# Reading a Nanobody Interface One Substitution at a Time

The most distinctive residue of this site is an arginine with an aspartate directly beside it, so that opposite charges sit side by side on the target's surface. Around that pair lie a proline and several aromatic residues. A binder must therefore satisfy charge and greasy surface at once.

The target is a KTSC domain-containing protein from *Luteibacter pinisoli*, and the binder is a nanobody. Both are numbered sequentially along the chains shown.

Target sequence: MMRERVDSSVMAAIGYDPDAQVMEVEFVSGAVYRYAPVSGALYARFRTASSLGQFFDAYIRDVVPFTRLV

Starting nanobody: QVQLQESGGGLVQAGGSLRLSCAASGRTFGLSQMGWYRQAPGKERELVATIAKGGNTNYADSVRGRFTIARDNAKNTVYLQMNSLNPEDTAVYYCNAQVRSRYDYDYDEYWGQGTQVTVSS

The predicted pose of the binder on its target:
Amino acid sequence: MMRERVDSSVMAAIGYDPDAQVMEVEFVSGAVYRYAPVSGALYARFRTASSLGQFFDAYIRDVVPFTRLV
Amino acid sequence: QVQLQESGGGLVQAGGSLRLSCAASGRTFGLSQMGWYRQAPGKERELVATIAKGGNTNYADSVRGRFTIARDNAKNTVYLQMNSLNPEDTAVYYCNAQVRSRYDYDYDEYWGQGTQVTVSS
Repeated sequence: MMRERVDSSVMAAIGYDPDAQVMEVEFVSGAVYRYAPVSGALYARFRTASSLGQFFDAYIRDVVPFTRLV
Repeated sequence: QVQLQESGGGLVQAGGSLRLSCAASGRTFGLSQMGWYRQAPGKERELVATIAKGGNTNYADSVRGRFTIARDNAKNTVYLQMNSLNPEDTAVYYCNAQVRSRYDYDYDEYWGQGTQVTVSS
């Protein structure tokens, strides 16, 4: 999956596969996590949020199942 | 440290059902996602199901519709209800738990010892 660089103090890059409903997040620490399922609507809200970190904490962290990739 | 204790494995005939349980104990502050993985002889360990602290679930395609993961947050316990079992479900099933580490977006990972599930034809 290709990830796009983002402007965030916490996240370095985010990738999304709409067919699989899988999101990958690379954190500034270097850790990479896969989140699934992530709907297109949830993803659109995430990427348009004023703060990626605050949105993640409120709607993704401990809400969406995950696996660690790196 | 966190200890995971699995139970409920055994021998069952094809078409049958089993229910696995896994209780987490110890330093469970920050306990987040729990899940089940399995490993058949000669195969890599594979995800079966995970459940977020908030209750959202994810399943491997091979078990979707037959297995149900559930959790009781008050008891720090995760369950796997396995229905319509077939011989290809034969494996050692491992409980997995993710506990928030001191780093903001990382987790310490813990595994149970595994419980054998054997499905005979």

The charged pair is Arg61 and Asp62 of the target. In the starting model, the first binding loop (CDR1) of the nanobody reached Asp62 and Phe66, the second (CDR2) lay along Asp62, Val63 and Pro65, and the third (CDR3) covered Arg61, Tyr33 and the pocket around Phe27 and Phe56.

Structures and binding verdicts alike are computed, the verdicts resting on how favorable each modeled interface looked; nothing was measured. Each design was compared with the current lead, the best design so far. A substitution predicted to improve binding was carried forward; any other was set aside.

## 1. Arginine in place of Tyr107

Scored against the target, this design showed a large predicted loss in affinity. In the starting design, Tyr107 of CDR3 packed on the target's Tyr33 and Phe66, and its backbone hydrogen-bonded to Tyr33. With arginine, the model found no reliable placement. A likely reason is that a charged chain replaced an aromatic ring between two aromatic target residues.

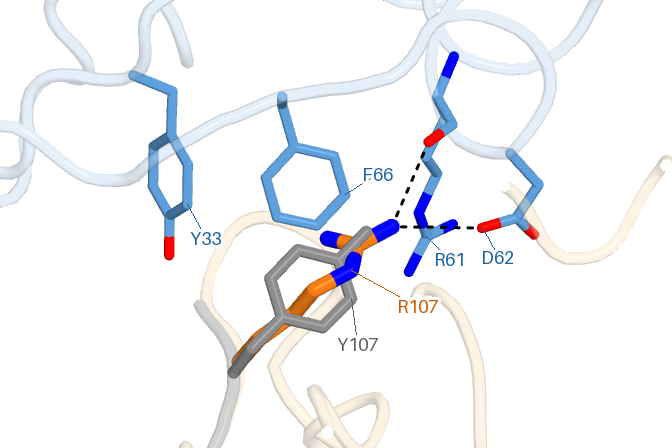
Arginine (orange) in place of Tyr107 (gray), with the target's Tyr33, Arg61, Asp62 and Phe66 in blue. Here and below, any dashes link polar atoms that lie close in one sampled model; the text goes by what most predictions agree on, which may be fewer bonds.

## 2. Histidine in place of Ala52

With this substitution, the binder was expected to bind far less tightly. Ala52 of CDR2 was a small side chain packed on the target's Val63. Histidine gave no dependable arrangement to inspect, so the contacts cannot explain the result; its greater bulk and polarity beside a nonpolar valine may be to blame.

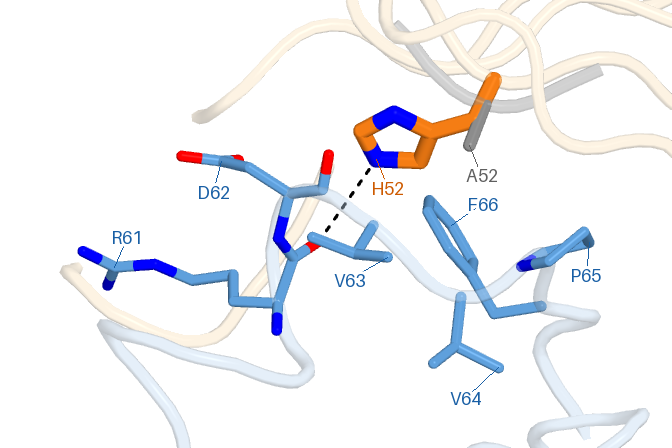
Histidine in place of Ala52, near target residues Arg61 through Phe66.

## 3. Tyrosine in place of Thr57

The predicted verdict for binding was essentially no change, and the starting design remained the current lead. Thr57 of CDR2 sat at the rim, only grazing the target's Pro37 and Pro65. Tyrosine did no more, despite its larger ring, which probably explains the flat result.

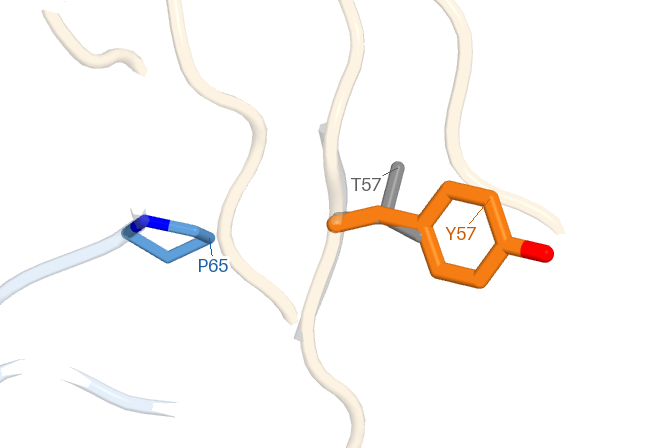
Tyrosine in place of Thr57, with the target's Pro65.

## 4. Lysine in place of Tyr107

Scored against the target, this design showed a plain predicted loss in affinity. The position was again that of Tyr107, which lay against the target's Tyr33 and Phe66. Lysine, like arginine, left the model without a trustworthy pose. The shared inference is that a flexible, charged chain is a poor substitute for an aromatic ring here.

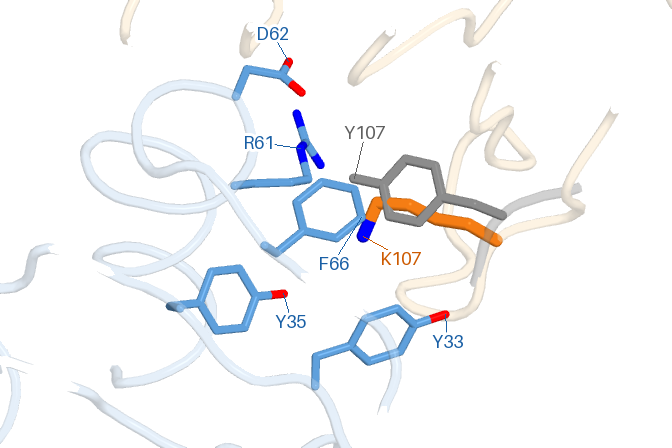
Lysine in place of Tyr107 in the starting design, with the target's Tyr33, Tyr35, Arg61, Asp62 and Phe66.

## 5. Glycine in place of Tyr105

With this substitution, the binder was expected to bind more tightly, and the design became the current lead. Tyr105 of CDR3 had packed on the target's Val10, Phe27, Phe56, Asp57 and Arg61, and hydrogen-bonded to Asp57. Glycine kept only a backbone hydrogen bond to Arg61.

Elsewhere, the binder's Arg100 gained a salt bridge with Asp57, while Asp106 gained contact with Ser29 and lost its salt bridge with Arg68. The contacts explain the gain only in part; perhaps the tiny glycine gave its neighbors room to settle.

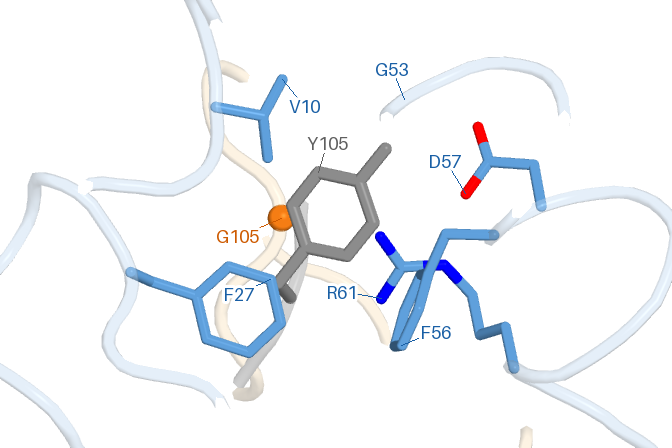
Glycine in place of Tyr105, with the target's Val10, Phe27, Gly53, Phe56, Asp57 and Arg61.

## 6. Alanine in place of Gln33

The predicted verdict for binding was a plain impairment. In the current lead, the side chain of Gln33 in CDR1 hydrogen-bonded to the backbone of the target's Phe66 and packed on that residue. Alanine kept the packing but could not make the hydrogen bond, the likeliest cause of the loss. Ser32's hydrogen bond to Asp62 and Arg100's salt bridge with Asp57 also disappeared.

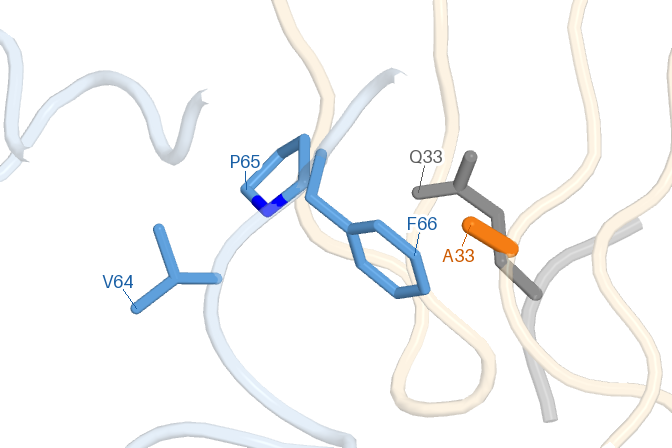
Alanine in place of Gln33, with the target's Val64, Pro65 and Phe66.

## 7. Glutamate in place of Asp106

Scored against the target, this design showed essentially no predicted change in affinity. Asp106 of CDR3 hydrogen-bonded to the target's Ser29 and Tyr33. Glutamate kept the bond to Ser29, lost the one to Tyr33, and packed on Phe27, Ala31 and Tyr33. The retained acidic group probably accounts for the tolerance. The lead kept its aspartate.

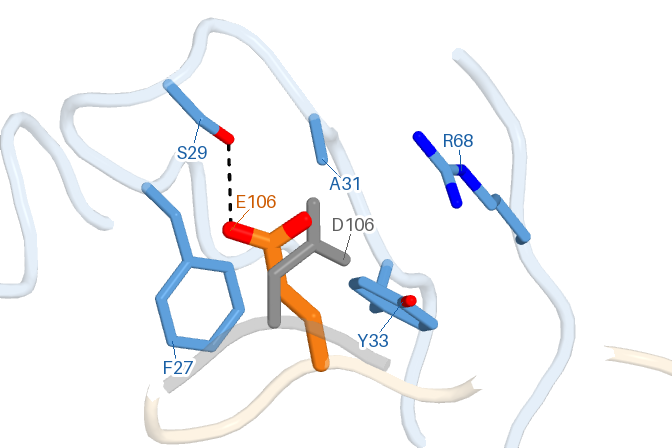
Glutamate in place of Asp106, with the target's Phe27, Ser29, Ala31, Tyr33 and Arg68.

## 8. Asparagine in place of Lys53

With this substitution, the binder was expected to bind far less tightly. Lys53 of CDR2 packed against the target's Asp62. Asparagine stayed there and even added a hydrogen bond between the two backbones, so the contacts do not explain so large a drop. Losing a positive charge beside an acidic residue may have contributed.

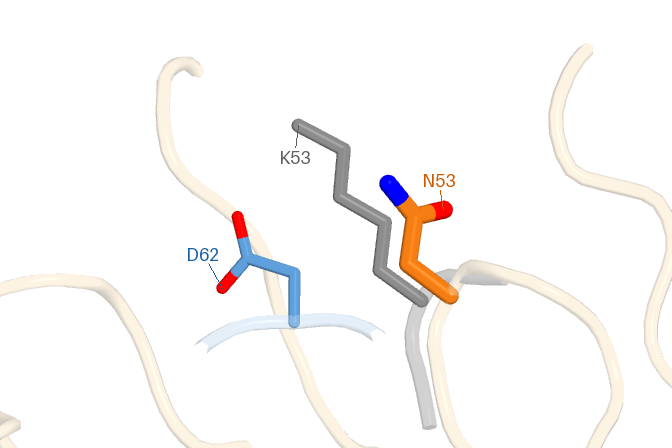
Asparagine in place of Lys53, with the target's Asp62.

## 9. Glutamate in place of Arg100

The predicted verdict for binding was a plain impairment. Arg100 of CDR3 formed a salt bridge with the target's Asp57 while lying against Arg61, a residue of like charge. Glutamate reversed the pattern, pairing with Arg61 but giving up Asp57. The new salt bridge evidently did not compensate, perhaps because a negative chain is unwelcome near the acidic Asp57 and Asp62.

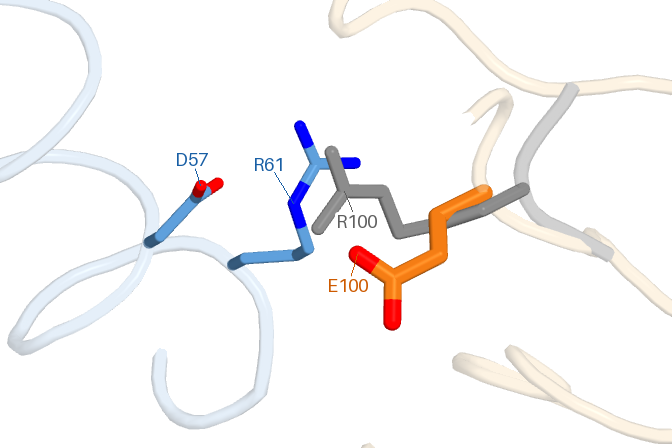
Glutamate in place of Arg100, with the target's Asp57 and Arg61.

## 10. Leucine in place of Tyr107

Scored against the target, this design showed a large predicted loss in affinity. In the current lead, Tyr107 packed on the target's Tyr33 and Phe66 and hydrogen-bonded to Tyr35 and Arg61. Leucine preserved the packing, and its backbone bonded to Tyr33 and Arg68, but its nonpolar side chain could not replace the tyrosine's polar contacts. That is the probable reason, though Arg100's salt bridge with Asp57 was lost too.

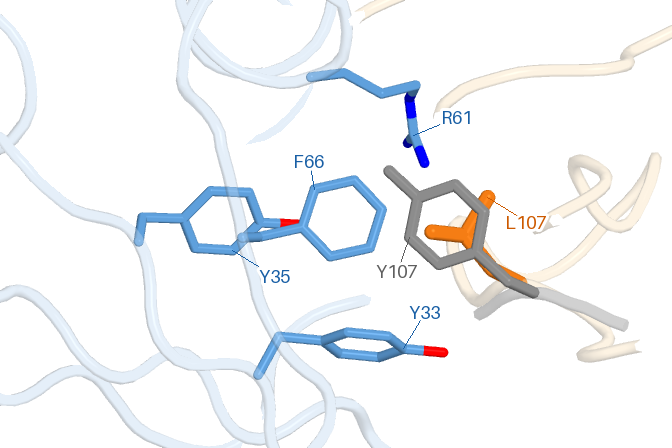
Leucine in place of Tyr107, with the target's Tyr33, Tyr35, Arg61 and Phe66.

## 11. Lysine in place of Tyr107, in the new lead

With this substitution, the binder was expected to bind far less tightly. Lysine had been tried here before, but now the surrounding loop carried Gly105. Tyr107 had more to lose in this setting: packing on the target's Tyr33 and Phe66, plus hydrogen bonds to Tyr35 and Arg61. Once more no convincing pose emerged, and a positive chain near Arg61 plausibly added repulsion.

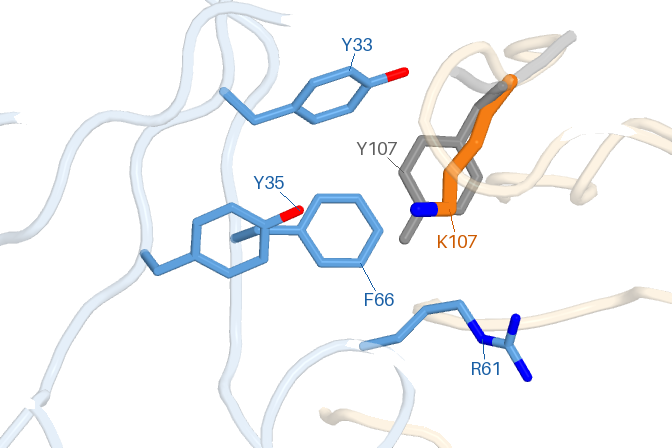
Lysine in place of Tyr107 in the lead carrying Gly105, with the target's Tyr33, Tyr35, Arg61 and Phe66.

## 12. Phenylalanine in place of Asn56

The predicted verdict for binding was a large impairment. The side chain of Asn56 in CDR2 hydrogen-bonded to the backbone of the target's Val63 and packed on Pro65. Phenylalanine packed on Val63 instead and left Pro65. Its ring cannot form the lost hydrogen bond, which probably mattered more than the added greasy surface.

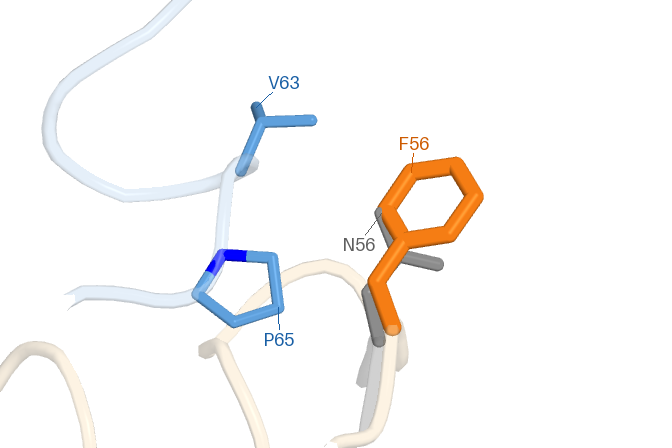
Phenylalanine in place of Asn56, with the target's Val63 and Pro65.

## 13. Tryptophan in place of Asp106

Scored against the target, this design showed a large predicted loss in affinity. Asp106 had hydrogen-bonded to the target's Ser29 and Tyr33. Tryptophan packed on Phe27 and Tyr33 but made neither bond. Unlike glutamate, it removed the acidic group, and this is the likeliest source of the loss.

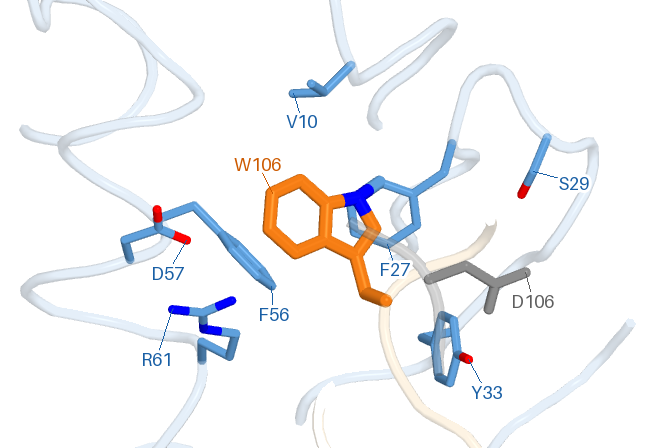
Tryptophan in place of Asp106, with the target's Val10, Phe27, Ser29, Tyr33, Phe56, Asp57 and Arg61.

## 14. Tyrosine in place of Gln33

With this substitution, the binder was expected to bind far less tightly. Gln33 had held the backbone of the target's Phe66 through its side chain. Tyrosine produced no settled interface, so its contacts cannot be compared. Its bulky ring was perhaps a poor replacement for a slimmer amide chain.

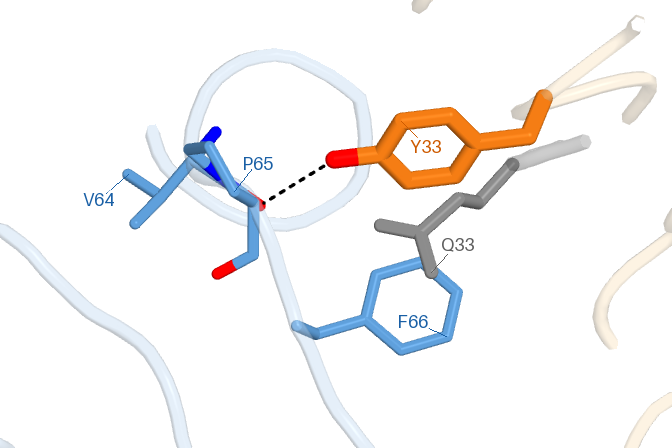
Tyrosine in place of Gln33, with the target's Val64, Pro65 and Phe66.

## 15. Alanine in place of Asn58

The predicted verdict for binding was an improvement, and this design became the current lead. Asn58 of CDR2 had packed on the target's Pro65 without any hydrogen bond to the target. Alanine packed on the same proline. The listed contacts barely differ, so the reason is uncertain, but a small nonpolar side chain may suit proline better than an unpaired polar one.

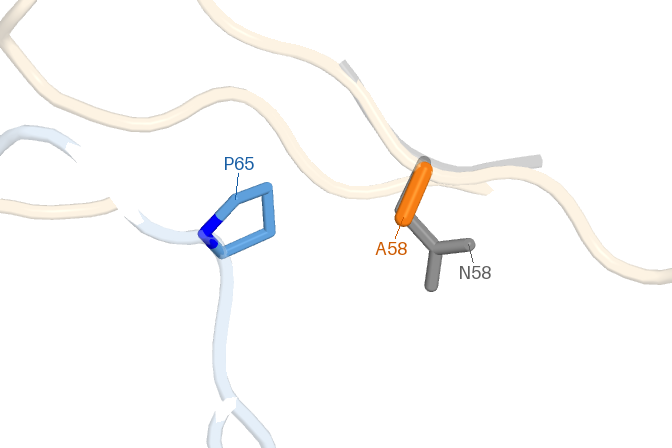
Alanine in place of Asn58, with the target's Pro65.

## 16. Phenylalanine in place of Asp104

Scored against the target, this design showed a predicted gain in affinity, and it became the current lead. Asp104 of CDR3 had merely brushed the target near Val10 and Phe27. Phenylalanine packed on Val10, Phe27, Gly53, Phe56 and Asp57, much of the surface Tyr105 once covered. Burying an aromatic ring against these largely nonpolar residues is the likely benefit. Arg100's salt bridge also moved from Asp57 to Asp62.

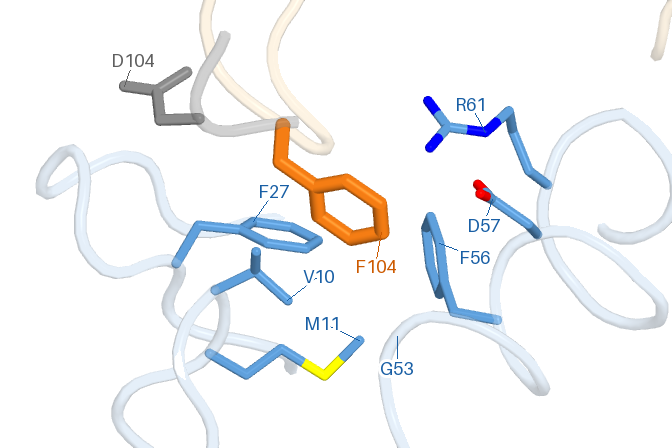
Phenylalanine in place of Asp104, with the target's Val10, Met11, Phe27, Gly53, Phe56, Asp57 and Arg61.

## 17. Lysine in place of Arg100

With this substitution, the binder was expected to bind about as tightly as before, so the lead kept its arginine. Arg100 lay against the target's Arg61 and formed a salt bridge with Asp62. Lysine did both as well. The preserved positive charge presumably explains the result, in contrast to glutamate.

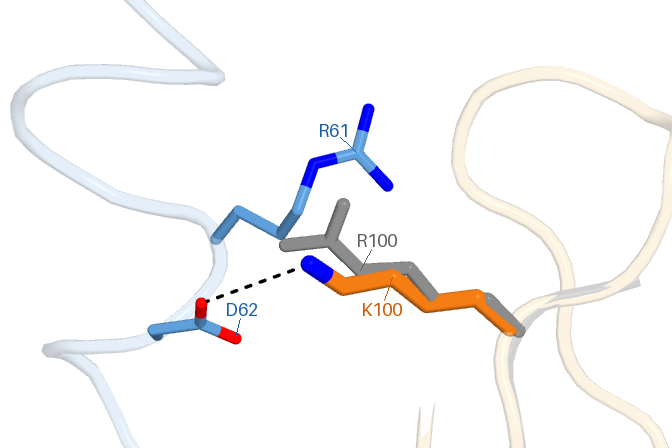
Lysine in place of Arg100, with the target's Arg61 and Asp62.

## 18. Valine in place of Gln33

The predicted verdict for binding was a large impairment. Valine still packed on the target's Phe66, but the hydrogen bond from Gln33's side chain to the Phe66 backbone was gone. As with alanine, packing alone seems not to have been enough at this position.

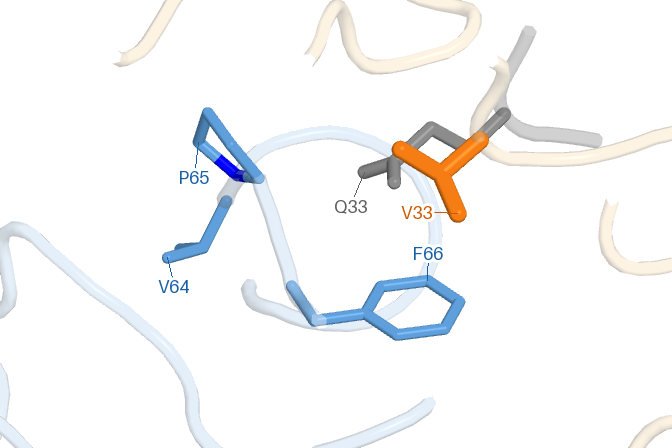
Valine in place of Gln33, with the target's Val64, Pro65 and Phe66.

## 19. Tyrosine in place of Asp108

Scored against the target, this design showed essentially no predicted change in affinity. Asp108, near the end of CDR3, had no lasting contact with the target, and neither did tyrosine. A side chain that does not reach the target has little direct influence on it.

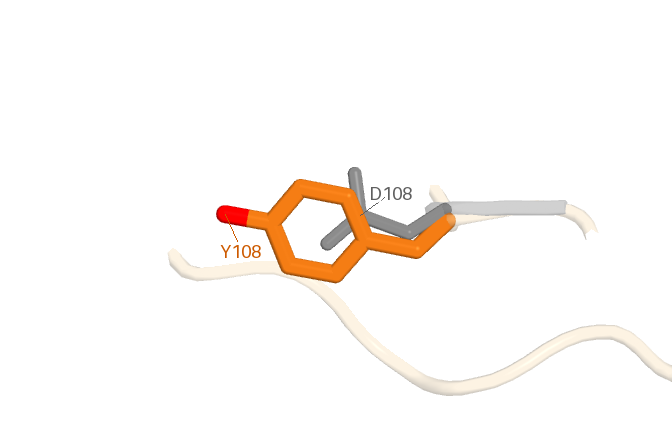
Tyrosine in place of Asp108, with no target residue close enough to be drawn.

## The best design

The overall best was the design from the sixteenth trial, combining Ala58, Phe104 and Gly105. Its predicted improvement over the starting design was large, and its modeled interface was confident.

Final nanobody: QVQLQESGGGLVQAGGSLRLSCAASGRTFGLSQMGWYRQAPGKERELVATIAKGGNTAYADSVRGRFTIARDNAKNTVYLQMNSLNPEDTAVYYCNAQVRSRYFGDYDEYWGQGTQVTVSS

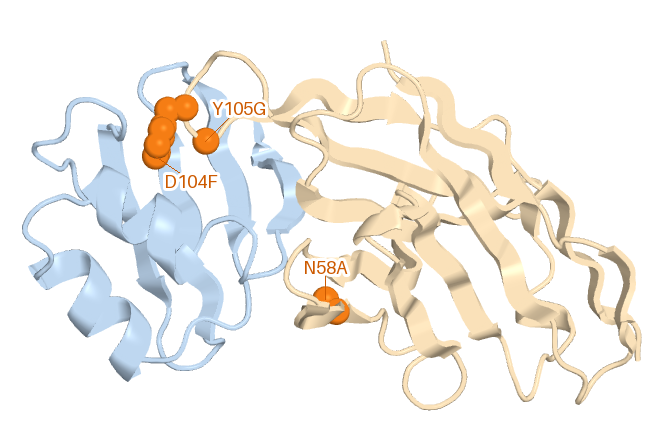
The whole final complex, with the target in pale blue, the binder in pale orange, and the side chains that differ from the start shown as orange spheres.

## What this target wants from a binder

The predictions favor a CDR3 that combines aromatic and charged side chains. Position 107 wants tyrosine, which offers both a ring for the target's Tyr33 and Phe66 and a polar group; arginine, lysine and leucine all fared worse. Position 104 favors phenylalanine against Val10, Phe27 and Phe56, at least with glycine beside it at 105, since the two were never tested apart. Position 106 should stay acidic, and position 100 positively charged.

In the other loops, polar side chains that reach the target's backbone appear valuable: glutamine at 33 for Phe66, and asparagine at 56 for Val63. Greasy replacements at either were predicted to weaken binding. Small alanines suit positions 52 and 58, beside Val63 and Pro65, while lysine is favored at 53 near Asp62, though the contacts leave that preference partly unexplained. Positions 57 and 108 matter little in the one substitution tried at each.

The broad caution is to avoid trading a specific hydrogen bond for extra bulk, or placing a negative charge at position 100, near Asp57 and Asp62.